# Changing a minibinder against archaemetzincin

The target was archaemetzincin, from Archaea.

Target sequence: MFLYLRPIGHIENTILSELIDPVNEAFGVLVKVDLPMDVPENAYDPGRGQYHSSKILEEMSETIPEDASHVLGITDVDLYVPQLNFVFGEASNKVAVISITRLRNEYYGLPKDYELFKNRIIKEAIHEIGHMFGFKHCPKKECVMHFSNSLEDTDTKSYRLCSKCQALF

Starting binder sequence: MIVSVAELRERLRNLSEDEREEYLYELEELYIENAPENEDFAVHGQFNPEVEVDLNGMSPEDFDQFVESVKRDV

All structures and binding effects here were computed, and would need experiments to confirm them.

## Phe41Thr

We begin in a binder loop, where Phe41 only grazed the target's Ala91 and Ser92. For Phe41Thr, the model expected binding to rise, and this design became the running best. Threonine packed against Ser92, perhaps because a small polar side chain suited that spot better than a bulky ring.

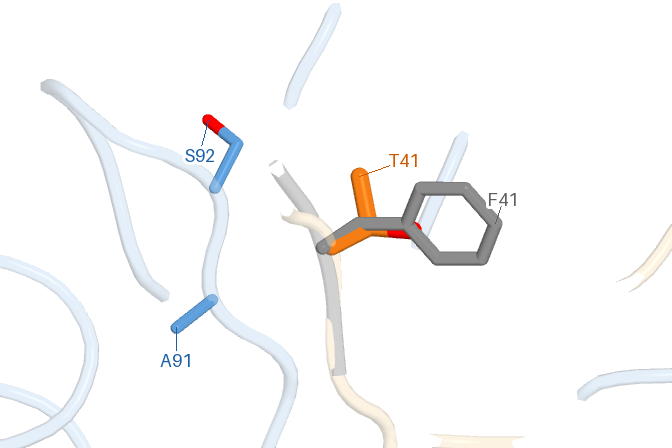
Phe41Thr beside target Ala91 and Ser92, with the old side chain gray, the new one orange and target residues blue. Here and below, any dashes link polar atoms that lie close in one sampled model; some don't hold up in repeat predictions, and the text doesn't count them.

## Val43Leu

On the binder's strand, Val43 rested against target Val81, Leu84 and Glu90. Predicted binding after Val43Leu was worse than that of the running best. Leucine kept the same partners, and binder Gln46 even gained a hydrogen bond to the backbone of target Asn149. The contacts did not explain the loss, though valine generally favors strands more.

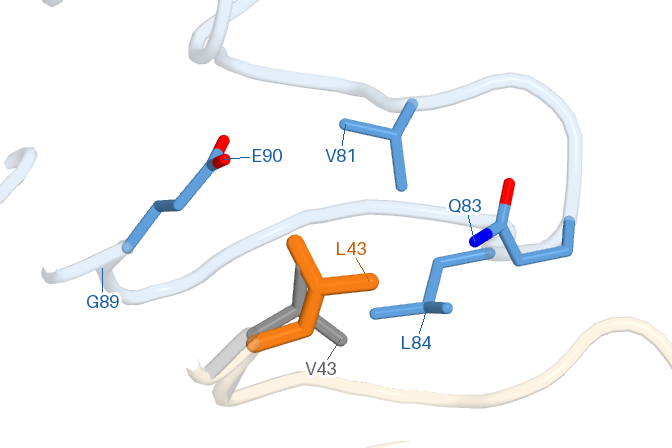
Val43Leu with target Val81, Leu84 and Glu90.

## Gly45Ser

Further along that strand, Gly45 lay lightly against target Leu84, Phe86 to Phe88, and Phe147 to Asn149. Introducing Gly45Ser sharply lowered predicted affinity. The model could no longer place the binder reliably, suggesting that even a small side chain was too much here.

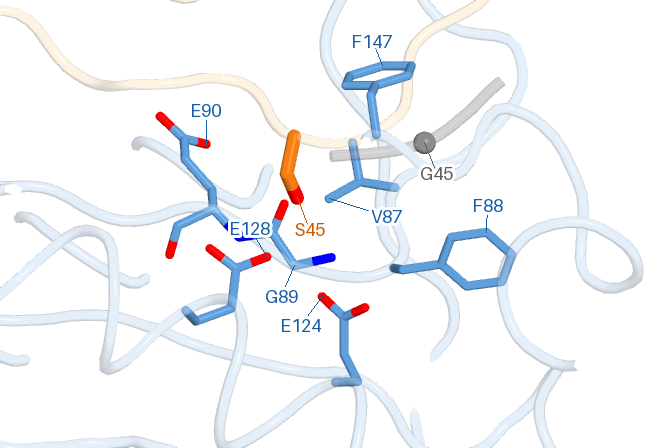
Gly45Ser laid onto the earlier design's pose, near target Val87, Phe88 and Phe147.

## Gly45Tyr

Next, tyrosine replaced the same glycine, among those largely hydrophobic target neighbors. For Gly45Tyr, the model expected binding to fall steeply. Again no trustworthy pose emerged, and the large ring probably had nowhere to go.

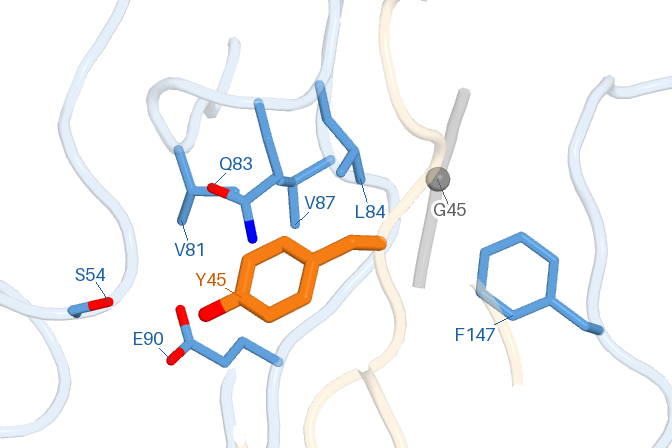
Gly45Tyr laid onto the earlier design's pose, near target Leu84, Val87 and Phe147.

## Gly45Leu

What about a purely nonpolar replacement for Gly45, beside target Leu84 and Phe147? Predicted binding after Gly45Leu was far worse than that of the running best, with no dependable pose. Polar, aromatic and aliphatic side chains had all fared badly, pointing to a lack of room or a backbone shape that needed glycine.

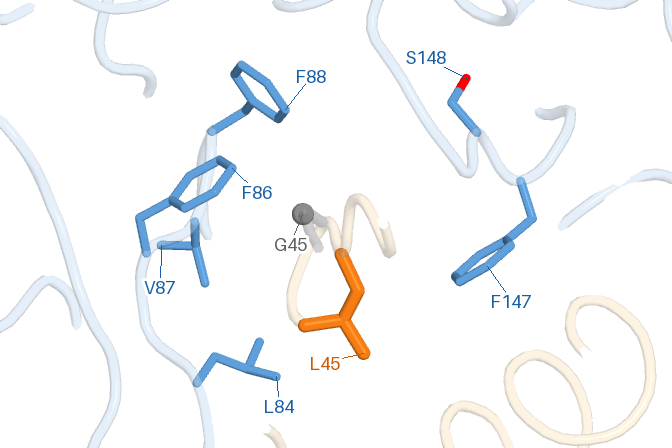
Gly45Leu with target Leu84, Val87, Phe88 and Phe147.

## Ala42Leu and Val53Ser

Binder Ala42 hydrogen-bonded backbone to backbone with target Ala91 and packed against His131, while Val53, in a loop, leaned on target Gln83. Introducing Ala42Leu and Val53Ser greatly lowered predicted affinity. The binder's placement became uncertain. Leucine may have crowded the strand pairing, or serine may have removed useful packing; this design could not tell us which.

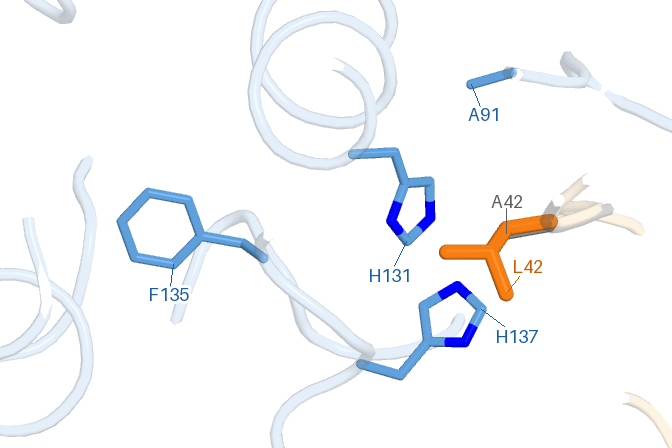
Ala42Leu with target Ala91, His131 and His137.

## Asn48Lys and Gln65Trp

The binder's loop residue Asn48 paired its backbone with target Gln83, and both touched and hydrogen-bonded to Asn85. Gln65, on the binder's third helix, lay against target His137 and Phe147. For Asn48Lys with Gln65Trp, the model expected binding to drop sharply. It found no convincing pose. A lost polar contact or excess bulk on the helix could each have been responsible.

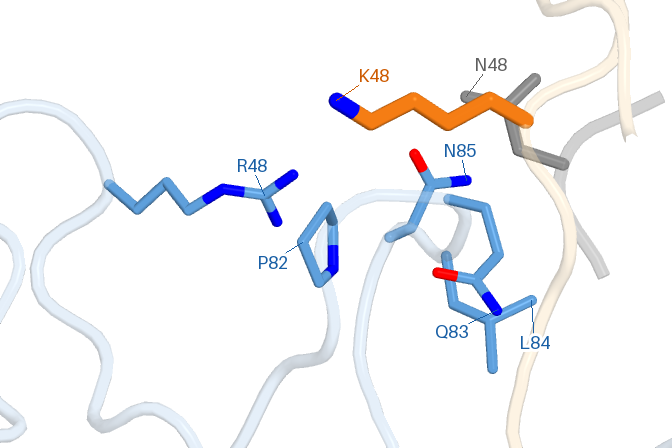
Asn48Lys with target Gln83, Leu84 and Asn85.

## Phe47Trp and Ser69Phe

In the same binder loop, Phe47 packed against target Leu84 and Phe147, its backbone hydrogen-bonding to Asn149. Ser69, on the third helix, had no lasting target contact. Predicted binding after Phe47Trp and Ser69Phe was better than that of the running best, so both were carried forward. Tryptophan kept those contacts and also reached target Gln83, while Phe69 settled against Asn149. The larger rings plausibly covered more surface, though neither change was tested alone.

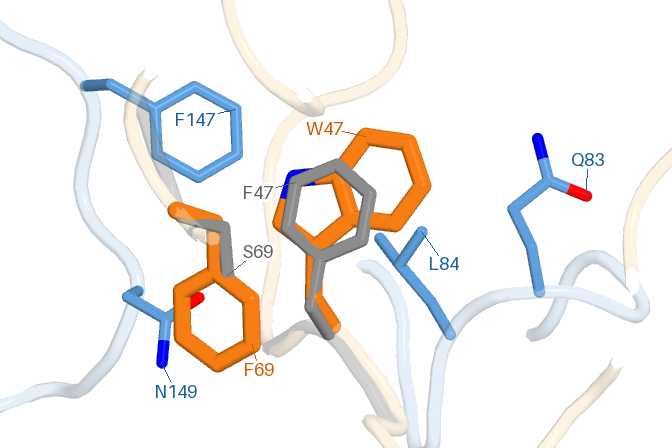
Phe47Trp and Ser69Phe with target Gln83, Leu84, Phe147 and Asn149.

## Gly45Tyr and Trp47Leu

This design changed Gly45, with its light contacts, together with Trp47, which covered target Gln83, Leu84 and Phe147. Introducing Gly45Tyr and Trp47Leu lowered predicted affinity drastically, leaving no reliable pose. Tyrosine alone had done likewise, so we learned little about leucine, except that a smaller residue at 47 did not compensate.

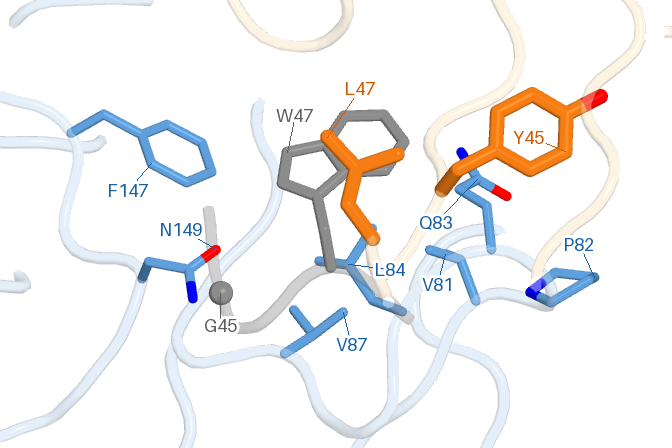
Gly45Tyr and Trp47Leu laid onto the earlier design's pose, near target Leu84, Val87 and Phe147.

## Glu61Gln

On the binder's third helix, Glu61 touched target Lys136 and His137, hydrogen-bonding to that histidine's side chain and backbone. For Glu61Gln, the model expected binding to hold roughly steady, and the running best stood. Glutamine kept only the Lys136 contact, and binder His44 lost its hydrogen bond to target Glu128. Apparently those interactions were dispensable in this setting.

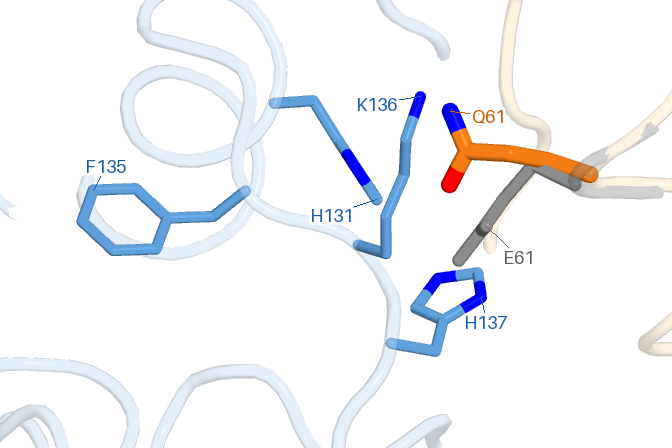
Glu61Gln with target Lys136 and His137.

## Asp40Glu and Ala42Arg

Binder Asp40, in a loop, skimmed target Ala91, Ser92 and Asn93; Ala42 paired with Ala91 and touched His131. Predicted binding after Asp40Glu and Ala42Arg was worse than that of the running best. Glu40 remained peripheral. Arg42 kept alanine's contacts and added a hydrogen bond to target Asn93, while binder Thr41 gained contacts with target Glu90 and Ala91. Those additions left the decline unexplained.

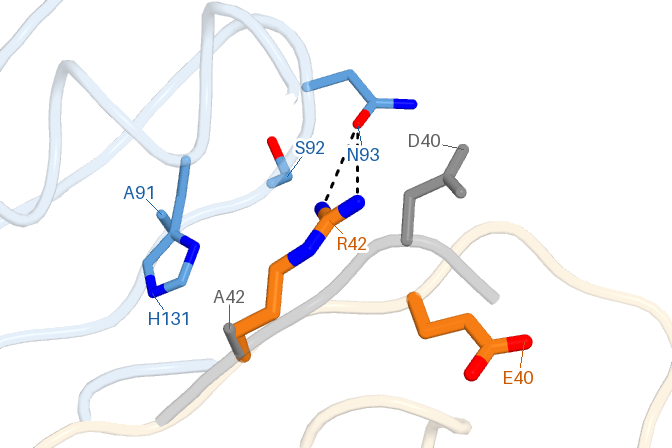
Asp40Glu and Ala42Arg with target Ala91, Ser92, Asn93 and His131.

## Asp40Asn

Now Asp40, at the fringe of target Ala91 to Asn93, changed alone. Introducing Asp40Asn kept predicted affinity about the same, and the change was not retained. Asparagine merely brushed target Asn93, so the charge here probably mattered little.

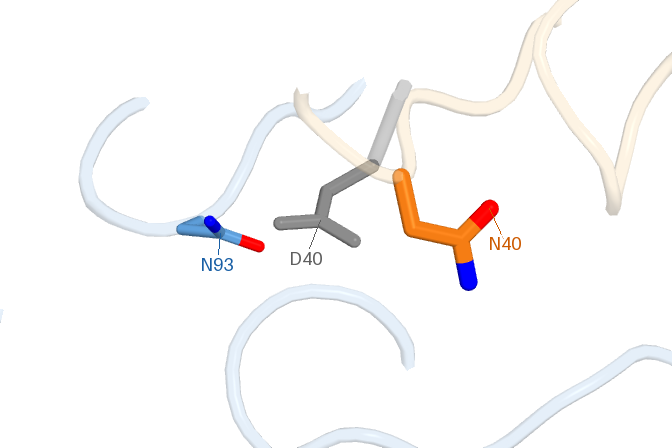
Asp40Asn beside target Asn93.

## Gln65Met

Back on the binder's helix, Gln65 packed against target His137 and Phe147. For Gln65Met, the model expected binding to stay about level, so glutamine remained. Methionine kept both partners, and binder Phe69 gained contact with Phe147. A flexible chain of similar length seemed to serve, polar or not.

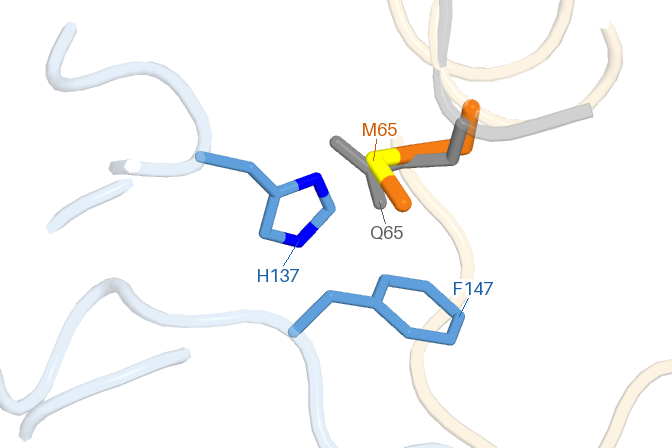
Gln65Met with target His137 and Phe147.

## Pro49Glu

Pro49, in a binder loop, made no persistent contact with the target. Predicted binding after Pro49Glu was better than that of the running best, and this design took its place. Glutamate made no steady contact either, but binder Val51 now packed against target Gln83. The benefit may have been indirect, with the loop settling differently once proline's constraint was gone.

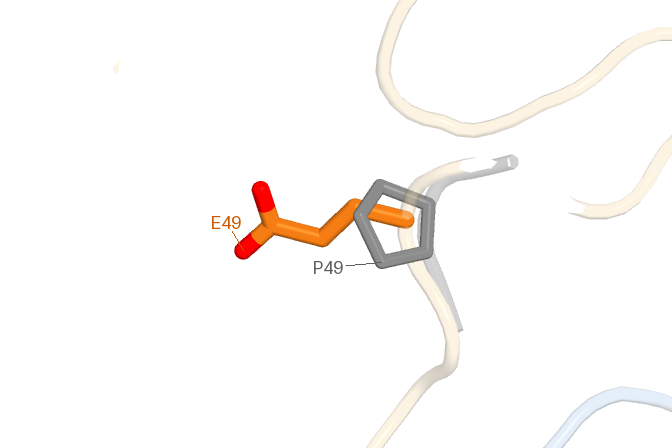
Pro49Glu, with no target residue near enough to be drawn.

## His44Val

His44, on the binder's strand, paired its backbone with target Phe88 and Gly89. It also hydrogen-bonded to Glu124, His127, Glu128, Lys157 and the Ser148 backbone, and packed against neighbors including Phe147. Introducing His44Val severely lowered predicted affinity. Valine preserved the strand pairing and some packing, but none of the other hydrogen bonds. Binder Gly45 gained a backbone bond to target Ser148, while Phe69 lost its Asn149 contact. Most likely, this polar pocket needed a side chain able to satisfy it.

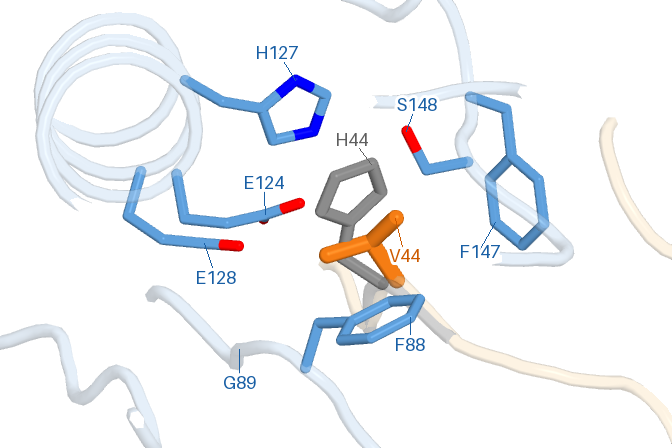
His44Val with target Glu124, His127, Glu128 and Phe147.

## Ala42Arg

We return to binder Ala42, paired with target Ala91 and resting on His131. For Ala42Arg alone, the model expected binding to fall. Arginine kept both contacts, so they offered no explanation. Still, every design with a larger residue here had lost ground, suggesting a preference for something small.

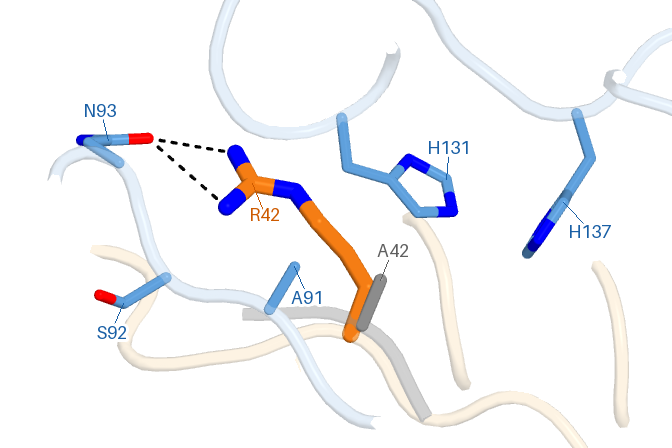
Ala42Arg with target Ala91, Asn93 and His131.

## Asp62Val and Arg72Asn

In the running best, these residues of the binder's third helix made only glancing contacts, Asp62 with target Gln83 and Arg72 with Asn149. Predicted binding after Asp62Val and Arg72Asn was far worse. Neither replacement touched the target steadily. Binder His44 lost hydrogen bonds to target His127 and Glu128, and Val51 left Gln83, although Thr41 gained contacts with Glu90 and Ala91. Both new residues are poorer helix formers, so a disturbed helix may have shifted the interface; their separate effects were unknown.

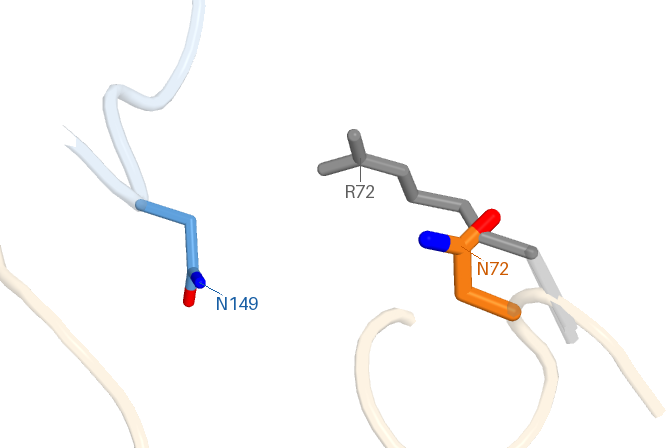
Arg72Asn beside target Asn149.

## Gln65Glu

Binder Gln65 at this point rested against target Phe147. Introducing Gln65Glu left predicted affinity essentially unchanged, and the running best stood. Glutamate kept that packing and added a hydrogen bond to target His137, whose benefit may have been offset by the cost of shielding a charge from water.

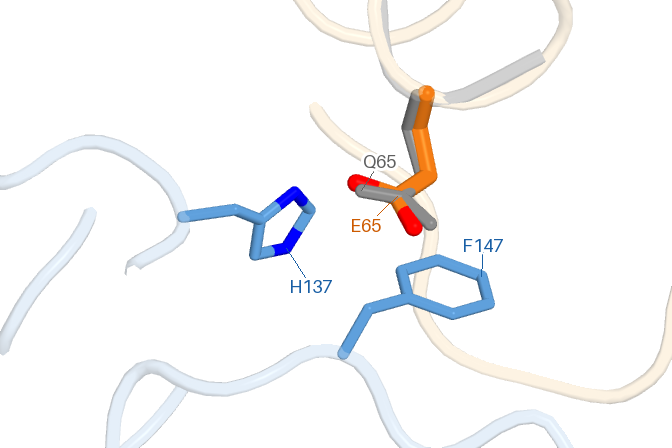
Gln65Glu with target His137 and Phe147.

## The overall best design

The best design carried Phe41Thr, Phe47Trp, Pro49Glu and Ser69Phe. It was predicted to bind far better than the starting binder, with a confidently modelled interface.

Final binder sequence: MIVSVAELRERLRNLSEDEREEYLYELEELYIENAPENEDTAVHGQWNEEVEVDLNGMSPEDFDQFVEFVKRDV

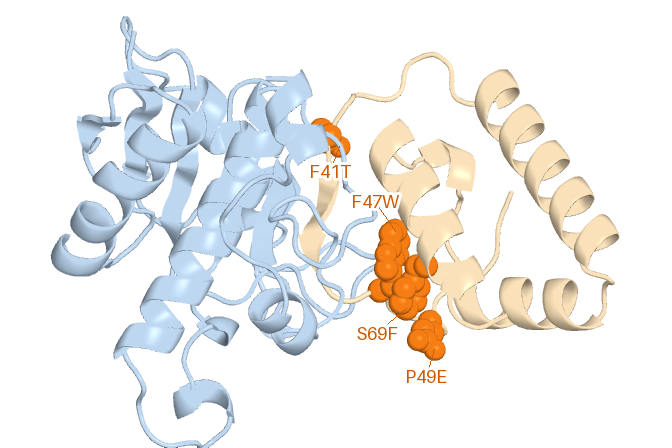
The whole final complex, with the target pale blue, the binder pale orange and side chains that differ from the start as orange spheres.

## What this target wants from a binder

The predictions favored an interface built on binder residues 42 to 48, held by backbone hydrogen bonds along the target's stretch from Gln83 to Ala91. Within it, they favored a small alanine at 42, valine over leucine at 43, and glycine at 45. Histidine at 44 supplied the hydrogen bonds to target Glu124, His127 and Glu128. Binder Gln46 and Asn48 both bonded to target Asn85, though neither was changed alone.

Around that core, the model preferred threonine to phenylalanine at binder position 41, glutamate to proline at 49, and the aromatic pair Trp47 and Phe69 near target Phe147 and Asn149. It tolerated asparagine at 40, glutamine at 61, and methionine or glutamate at 65.

The predictions argued most strongly against adding a side chain at 45 or making 44 nonpolar. They also disfavored bulk at 42, and the pairs Asn48Lys with Gln65Trp and Asp62Val with Arg72Asn. Extra hydrogen bonds did not by themselves bring better predicted binding; the favored designs left the central strand intact and changed the residues around it.